# Fitting a nanobody to an IS200-like transposase domain

This site asks a binder to cover exposed hydrophobic surface while accommodating long, positively charged side chains. It lies on a transposase IS200-like domain-containing protein from Bacillota, where arginines and lysines border a helix face and a neighboring loop.

Target sequence: MPRAARIKSKSRIYHIIMRGINRQTLFEDEEDCAKFIQTLQKYREICEYKLYAYCLMGNHLHVLLKEDNEPLETVMRRICGSYVLWYNKKYDRIGYLFQDRFKSEPVEDEIYFSKSNKGWNSNKHSKL

Starting nanobody sequence: EVQLVESGGGLVQAGGSLRLSCVASGIIRRKEMQAWYRQPPGNERDWVATILSGEAFSADSVKGRFTVSRDNAKNTLYLQMNSLEPEDTATYYCWDSQPQIWGQGTLVTVSS

This is the structural model for those sequences.
Amino acid sequence: MPRAARIKSKSRIYHIIMRGINRQTLFEDEEDCAKFIQTLQKYREICEYKLYAYCLMGNHLHVLLKEDNEPLETVMRRICGSYVLWYNKKYDRIGYLFQDRFKSEPVEDEIYFSKSNKGWNSNKHSKL
Amino acid sequence: EVQLVESGGGLVQAGGSLRLSCVASGIIRRKEMQAWYRQPPGNERDWVATILSGEAFSADSVKGRFTVSRDNAKNTLYLQMNSLEPEDTATYYCWDSQPQIWGQGTLVTVSS
Repeated sequence: MPRAARIKSKSRIYHIIMRGINRQTLFEDEEDCAKFIQTLQKYREICEYKLYAYCLMGNHLHVLLKEDNEPLETVMRRICGSYVLWYNKKYDRIGYLFQDRFKSEPVEDEIYFSKSNKGWNSNKHSKL
Repeated sequence: EVQLVESGGGLVQAGGSLRLSCVASGIIRRKEMQAWYRQPPGNERDWVATILSGEAFSADSVKGRFTVSRDNAKNTLYLQMNSLEPEDTATYYCWDSQPQIWGQGTLVTVSS
């Protein structure tokens, strides 16, 4: 499969999709979702990105954020790595949890915010 | 091929200190989640400490006694182990998240 560099967003806003390895469940219960949201909030203060929306599904997640000082890759590594440490402790696991790469799509259009957020709002662990 | 090689293990008296090293070949410097695990004799492999983009995390059982750090120039992960107890006896493994690989381990034996 071709490997492409991430397309840079003029607005610095990206729609990010992150999946578990081999479709592994990322969020078994409410506590898991709450912890991931807390992790997003922690690193927002550290990395200074802006968080517009998130949607937590069973084996994957979506995040809509604006990149600032820290590169997107570092931001996602901090968030996902921190969650994995907590997840592994709760579920008595070792190793990583997420696929090596995340998918990112530039977001240049306010209509994308409005129209695509229908899917985000269908999940009780979503925020716009 | 990426390889992780641990060193610094050995026999030490309770209360003593050791510093473990993990040298990596071919690690991409932008991947910064690395960890130490340990496997006590006859038991499962347990998490010890992780460094994640410069931030350090450790298991409650070693908090305050063990410190994980990384020297990016030498591509080396360290585990400083102080106030060692017999319960710390284990084979210690270095781990990298991307690529997900394990070292072959270094034995630490803490005698009373």

Numbering is sequential along each chain, with no antibody scheme. All structures and outcomes here are computed predictions, not experimental measurements.

At the start, the nanobody's CDR2 loop lies against the target helix from Arg77 to Leu85, while CDR3 and the framework meet the target loop from Ile94 to Asp100. Each mutant carries swaps in the running best, initially the starting nanobody, and is compared with it.

## 1. Position 98

Arginine in place of Gln98, in CDR3, sharply reduces predicted binding. Glutamine rests on target Asp100 and hydrogen-bonds to its backbone. Arginine could in principle pair with that acid, but the mutant has no reliable pose, perhaps because target arginines nearby repel it.

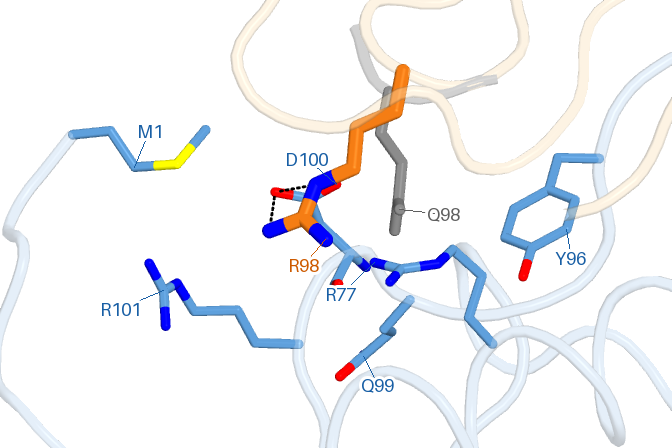
Arginine (orange, new) in place of Gln98 (gray, old), with target residues in blue, including Arg77, Asp100 and Arg101. Throughout, dashed lines are the polar contacts of just the one model drawn; the text follows the consensus of the predictions, so the two can differ.

## 2. Position 32

Tyrosine in place of Glu32, in CDR1, brings a large predicted loss. The glutamate only grazes target Arg77, so its contacts hardly explain why the mutant's placement becomes uncertain. Its negative charge may suit this basic surface.

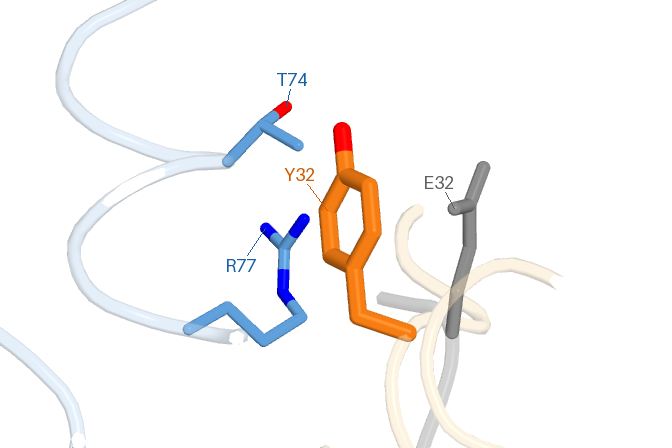
Tyrosine in place of Glu32, overlaid on the earlier pose near target Thr74 and Arg77.

## 3. Positions 52 and 53

With isoleucine in place of Leu52 and glycine in place of Ser53, predicted affinity falls steeply. In CDR2, the leucine lies across target Arg77, Arg78, Gly81 and Ser82, and the serine touches Arg78. No dependable pose remains, and either swap could be responsible.

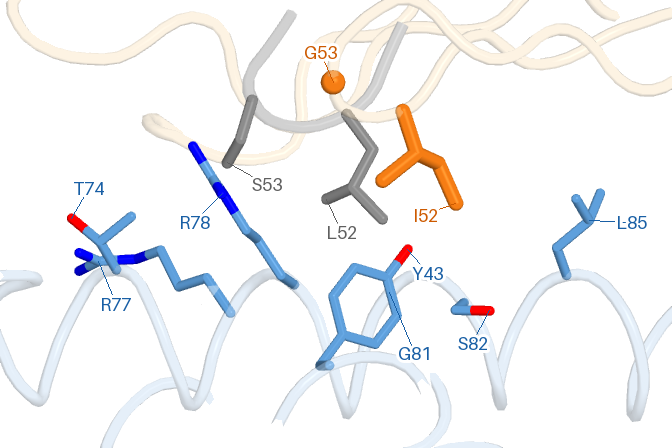
Isoleucine in place of Leu52 and glycine in place of Ser53, beside target Arg77, Arg78, Gly81 and Ser82.

## 4. Position 53

Proline in place of Ser53 greatly reduces predicted binding. Serine sits against target Arg78, whereas the mutant finds no convincing position. Proline restricts the backbone and removes its amide hydrogen, which may distort CDR2.

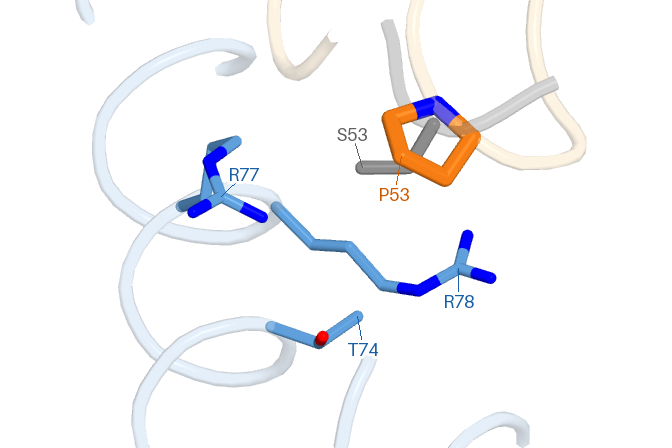
Proline in place of Ser53, overlaid on the earlier pose by target Thr74, Arg77 and Arg78.

## 5. Position 100

Tyrosine in place of the nanobody's Gln100 causes a large predicted loss. This CDR3 glutamine hydrogen-bonds to the backbone of target Tyr96. The mutant cannot be placed with confidence, possibly because a rigid ring cannot reproduce the flexible amide's reach.

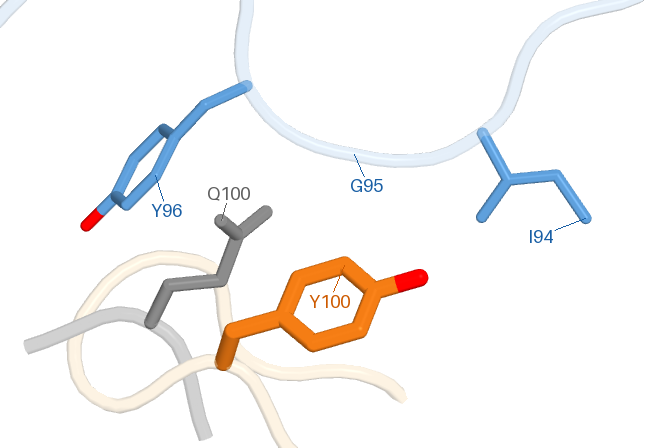
Tyrosine in place of Gln100, near target Ile94, Gly95 and Tyr96.

## 6. Position 95

Predicted affinity falls with threonine in place of Trp95. The CDR3 tryptophan covers target Gly95 and Tyr96, while threonine makes no lasting contact. The pose shifts: nanobody Arg30 gains a salt bridge to target Asp100, but Met33, Tyr37 and Trp47 lose packing on target Tyr96, Ile94 and Leu85, respectively.

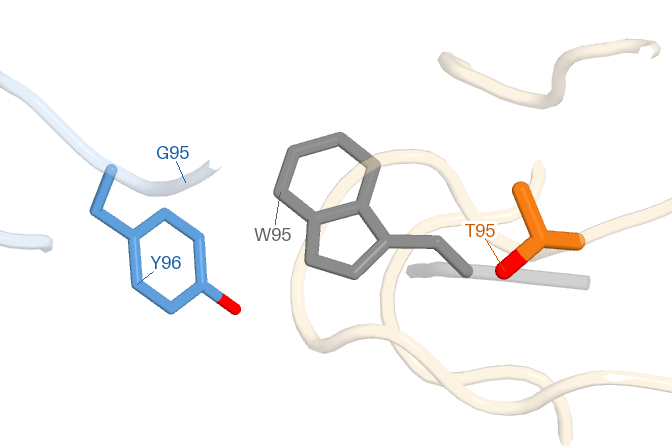
Threonine in place of Trp95, beside target Gly95 and Tyr96.

## 7. Position 52

Tyrosine in place of Leu52 cuts predicted binding severely, leaving no trustworthy pose. Leucine fits against the target helix at Gly81, where the absent side chain lets it approach closely. An aromatic ring is probably too large for that space.

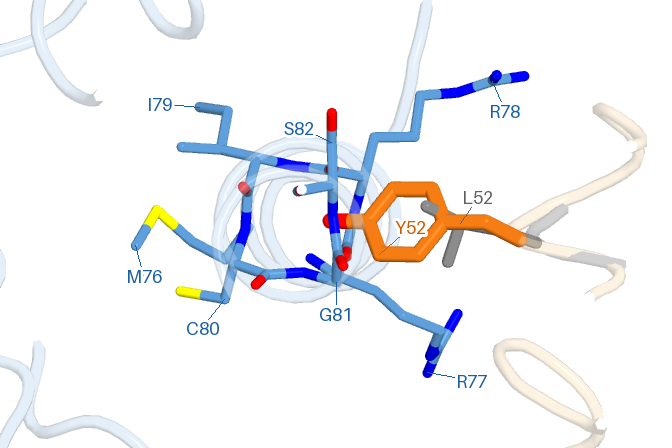
Tyrosine in place of Leu52, overlaid on the earlier pose along target Arg77, Arg78, Gly81 and Ser82.

## 8. Positions 31 and 53

With glutamate in place of Lys31 and threonine in place of Ser53, predicted binding is improved. Lysine has no persistent contact, but the CDR1 glutamate touches and hydrogen-bonds to target Thr74, and its backbone bonds to Arg77. Threonine keeps serine's contact with target Arg78, adds a hydrogen bond to it and reaches Arg77.

Nanobody Asp60 loses its salt bridge to target Lys89. Charge reversal near the arginines and fuller packing could both help, but their shares cannot be separated. Both swaps enter the running best.

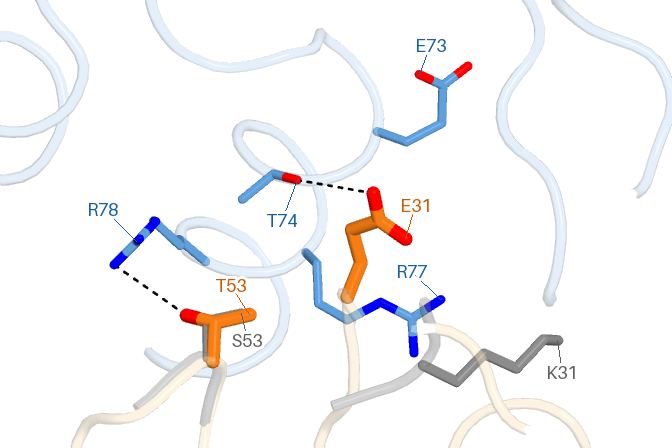
Glutamate in place of Lys31 and threonine in place of Ser53, near target Thr74, Arg77 and Arg78.

## 9. Position 57

Tryptophan in place of Phe57, in CDR2, gives a large predicted loss. Phenylalanine rests on target Leu85, as do nanobody Met33, Trp47 and Thr50. The mutant has no settled pose, suggesting that this cluster cannot accommodate the bigger ring.

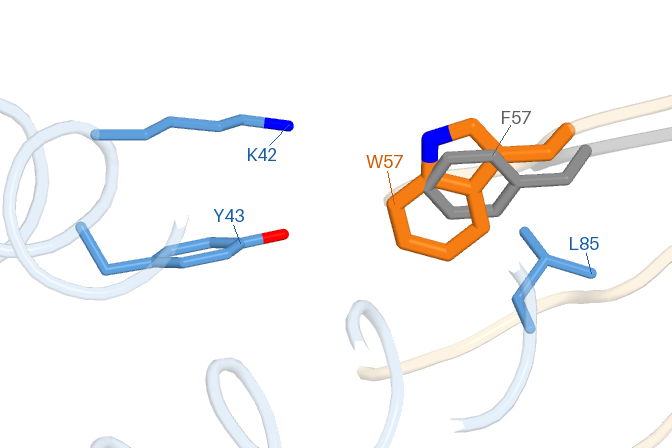
Tryptophan in place of Phe57, near target Lys42, Tyr43 and Leu85.

## 10. Position 97

Predicted affinity drops sharply with tyrosine in place of Ser97. In the running best, this CDR3 serine hydrogen-bonds to target Arg77 and touches Tyr96. Tyrosine retains the Tyr96 contact and adds a backbone hydrogen bond there. However, nanobody Met33 leaves target Tyr96, and Tyr37 and Trp95 lose their hold on target Gly95, as though the ring crowds them out.

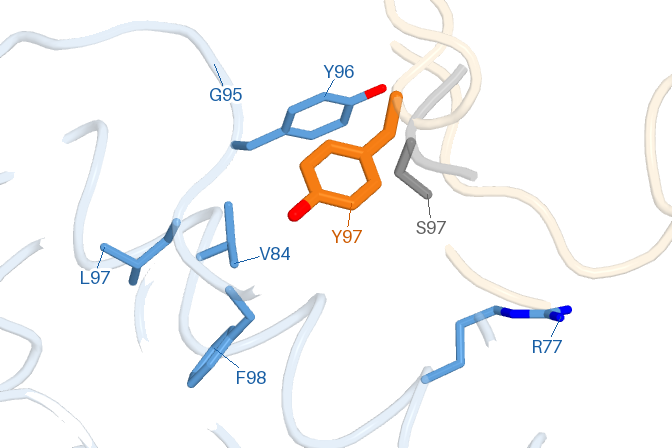
Tyrosine in place of Ser97, among target Arg77, Gly95 and Tyr96.

## 11. Position 53

Arginine in place of Thr53 strongly reduces predicted binding. Threonine lies against target Arg77 and Arg78, so the swap brings a long cation toward like charges. Repulsion or bulk could explain why no clear pose emerges.

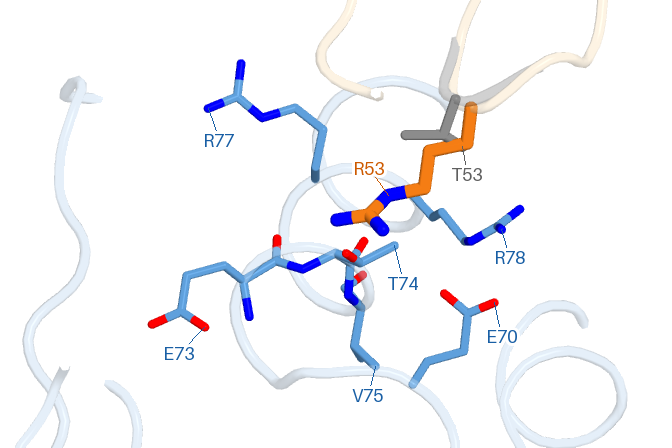
Arginine in place of Thr53, overlaid on the earlier pose near target Thr74, Arg77 and Arg78.

## 12. Position 95

Threonine in place of Trp95, now alongside Glu31 and Thr53, produces a large predicted loss. Packing on target Gly95 and Tyr96 again disappears, and nanobody Met33 lets go of target Gly81 and Tyr96. Restoring the bridge from Asp60 to target Lys89 does not compensate. The broad indole ring seems to support its neighbors' contacts too.

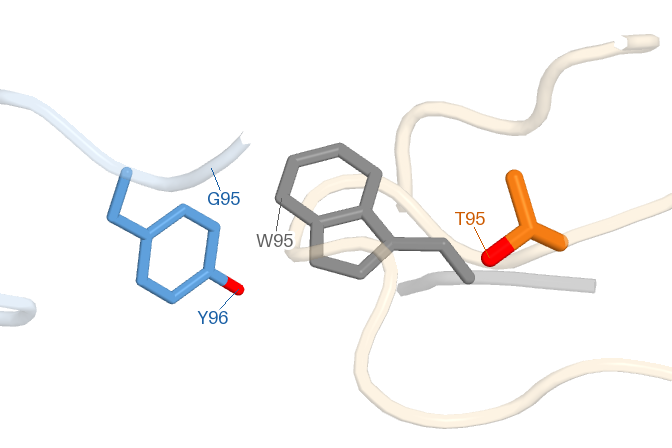
Threonine in place of Trp95, shown with target Gly95 and Tyr96.

## 13. Position 97

Asparagine in place of Ser97 leaves predicted binding essentially unchanged. It still touches target Tyr96 but lacks serine's hydrogen bond to Arg77, and nanobody Thr53 loses its bond to target Arg78. Those bonds appear dispensable. The running best keeps serine.

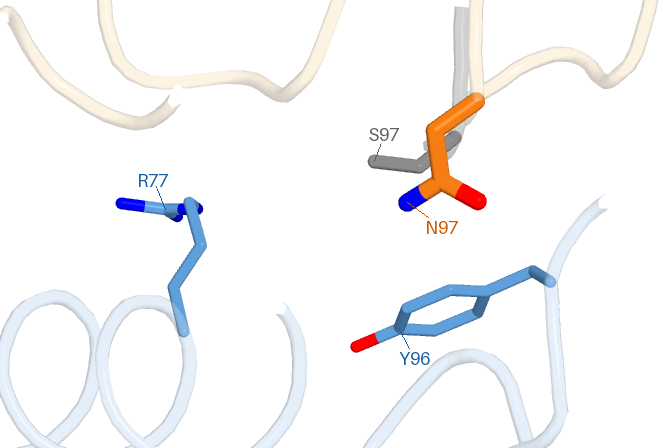
Asparagine in place of Ser97, near target Arg77 and Tyr96.

## 14. Positions 29 and 53

With tyrosine in place of Arg29 and alanine in place of Thr53, predicted affinity falls. The CDR1 arginine has no stable contact, and tyrosine merely brushes target Arg101. Alanine still touches target Arg78 and bonds to it through the backbone, but loses Arg77. Reduced packing is a plausible cause, though neither swap is tested alone.

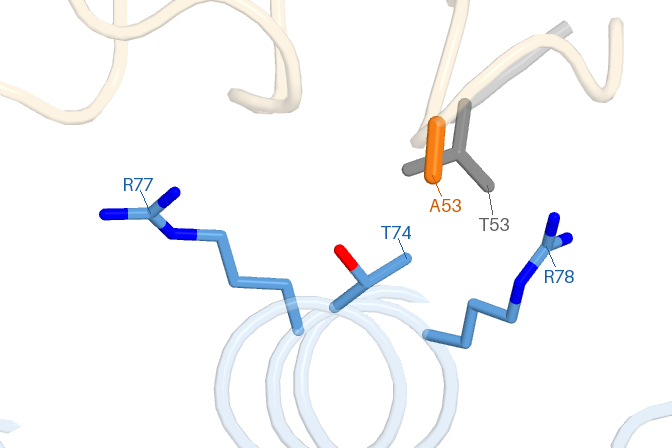
Alanine in place of Thr53, by target Thr74, Arg77 and Arg78.

## 15. Positions 33 and 55

Serine in place of Met33, together with tryptophan in place of Glu55, brings a heavy predicted loss. The CDR1 methionine spans target Gly81, Val84, Leu85 and Tyr96. The CDR2 glutamate pairs with target Lys42 and hydrogen-bonds to Tyr43. Giving up either the greasy contact or the charge could account for the unresolved pose.

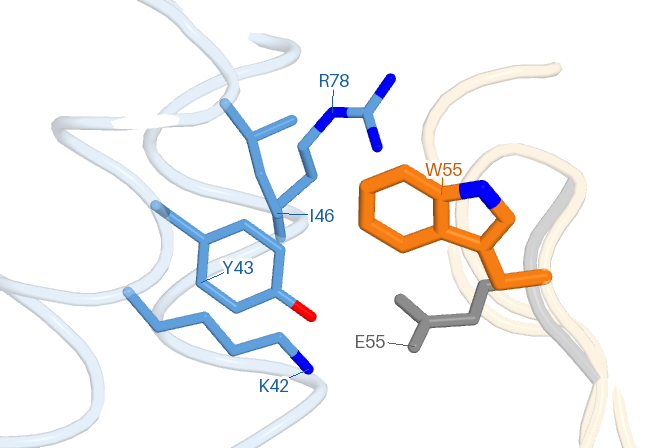
Tryptophan in place of Glu55, overlaid on the earlier pose near target Lys42 and Tyr43.

## 16. Position 97

Glycine in place of Ser97 reduces predicted binding drastically, and no credible pose results. Since asparagine manages without the bond to target Arg77, the likelier causes are lost packing on target Tyr96 or a floppier CDR3.

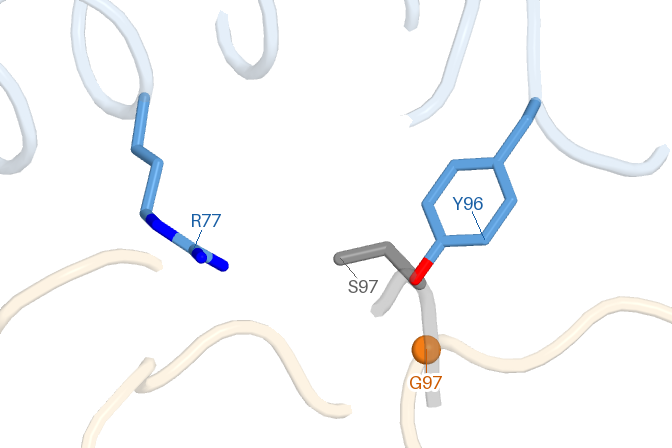
Glycine in place of Ser97, beside target Arg77 and Tyr96.

## 17. Position 53

Isoleucine in place of Thr53 yields a predicted gain. It gives up the hydrogen bond to target Arg78, keeps packing on Arg77 and Arg78, and extends to Thr74. The bridge from nanobody Asp60 to target Lys89 also returns. Arginine stems offer nonpolar surface, and covering it appears more useful here than hydrogen bonding. This mutant becomes the running best.

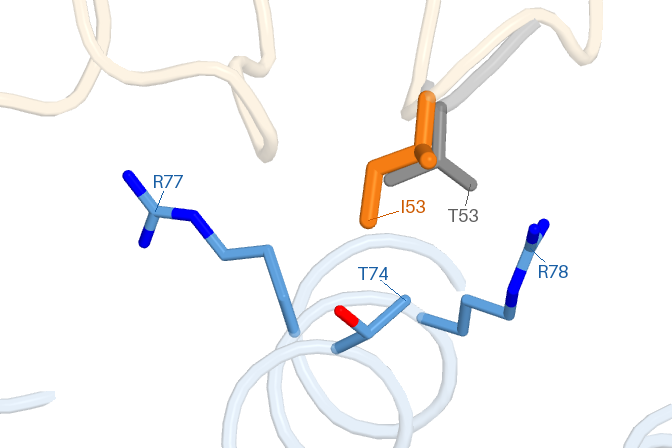
Isoleucine in place of Thr53, against target Thr74, Arg77 and Arg78.

## 18. Positions 52 and 53

Predicted affinity falls a long way with glutamine in place of Leu52 and leucine in place of Ile53. The original pair covers the target helix from Thr74 to Ser82, whereas the mutant's pose is indeterminate. Added polarity at 52 or altered branching at 53 could spoil the fit.

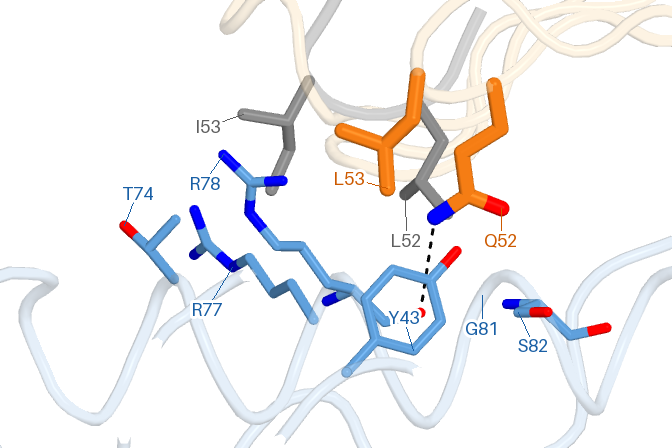
Glutamine in place of Leu52 and leucine in place of Ile53, near target Thr74, Arg77, Arg78 and Gly81.

## 19. Positions 30 and 53

Aspartate in place of Arg30 and glycine in place of Ile53 give a large predicted loss. The CDR1 aspartate meets target Arg77, where arginine had no regular contact, but glycine scarcely reaches Arg78. Hydrogen bonds from nanobody Glu31 to target Arg77 and from Gln98 to target Asp100 also vanish. Losing isoleucine's packing probably matters, though the aspartate may contribute.

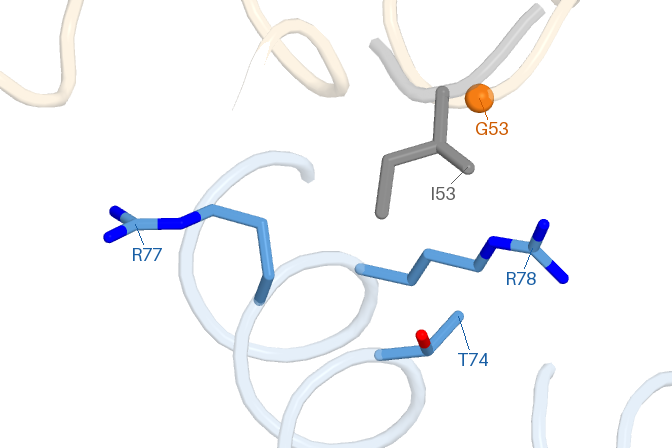
Glycine in place of Ile53, by target Thr74, Arg77 and Arg78.

## The resulting design

Mutant 17 is the overall best, with glutamate in place of Lys31 and isoleucine in place of Ser53. Its modelled interface is confident, and predicted binding is greatly improved over the start.

Final nanobody sequence: EVQLVESGGGLVQAGGSLRLSCVASGIIRREEMQAWYRQPPGNERDWVATILIGEAFSADSVKGRFTVSRDNAKNTLYLQMNSLEPEDTATYYCWDSQPQIWGQGTLVTVSS

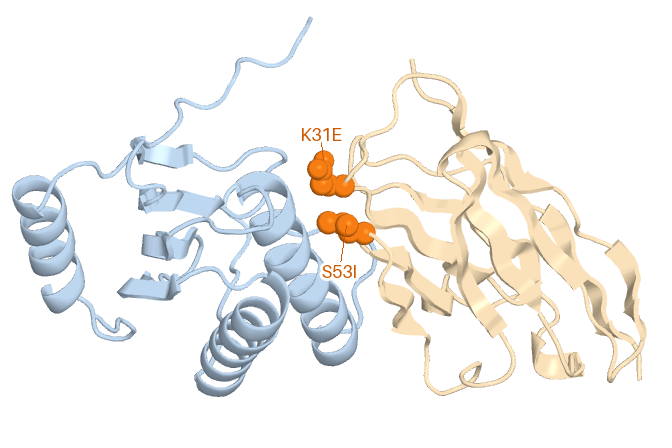
The final complex, with the target pale blue, the nanobody pale orange and side chains that differ from the start as orange spheres.

## What this target wants

Along the target helix, the predictions favor fitted hydrophobic side chains: nanobody Leu52 over Gly81, Ile53 across Thr74 and the arginines, and Phe57 with Met33, Trp47 and Thr50 around Leu85. At the target loop, they favor the broad ring of Trp95, a compact serine or asparagine at 97, and glutamines at 98 and 100 for backbone hydrogen bonds.

Acidic nanobody residues line the edges, with Glu31 near target Thr74 and Arg77, Glu55 at Lys42, and Asp60 at Lys89, although no mutant isolates their individual value.

The predictions argue against arginine at nanobody positions 53 or 98, proline at 53, glycine at 97, threonine at 95, tryptophan at 57, and tyrosine at 32, 52, 97 or 100. Added bulk is favored where it extends the packing without displacing neighboring contacts.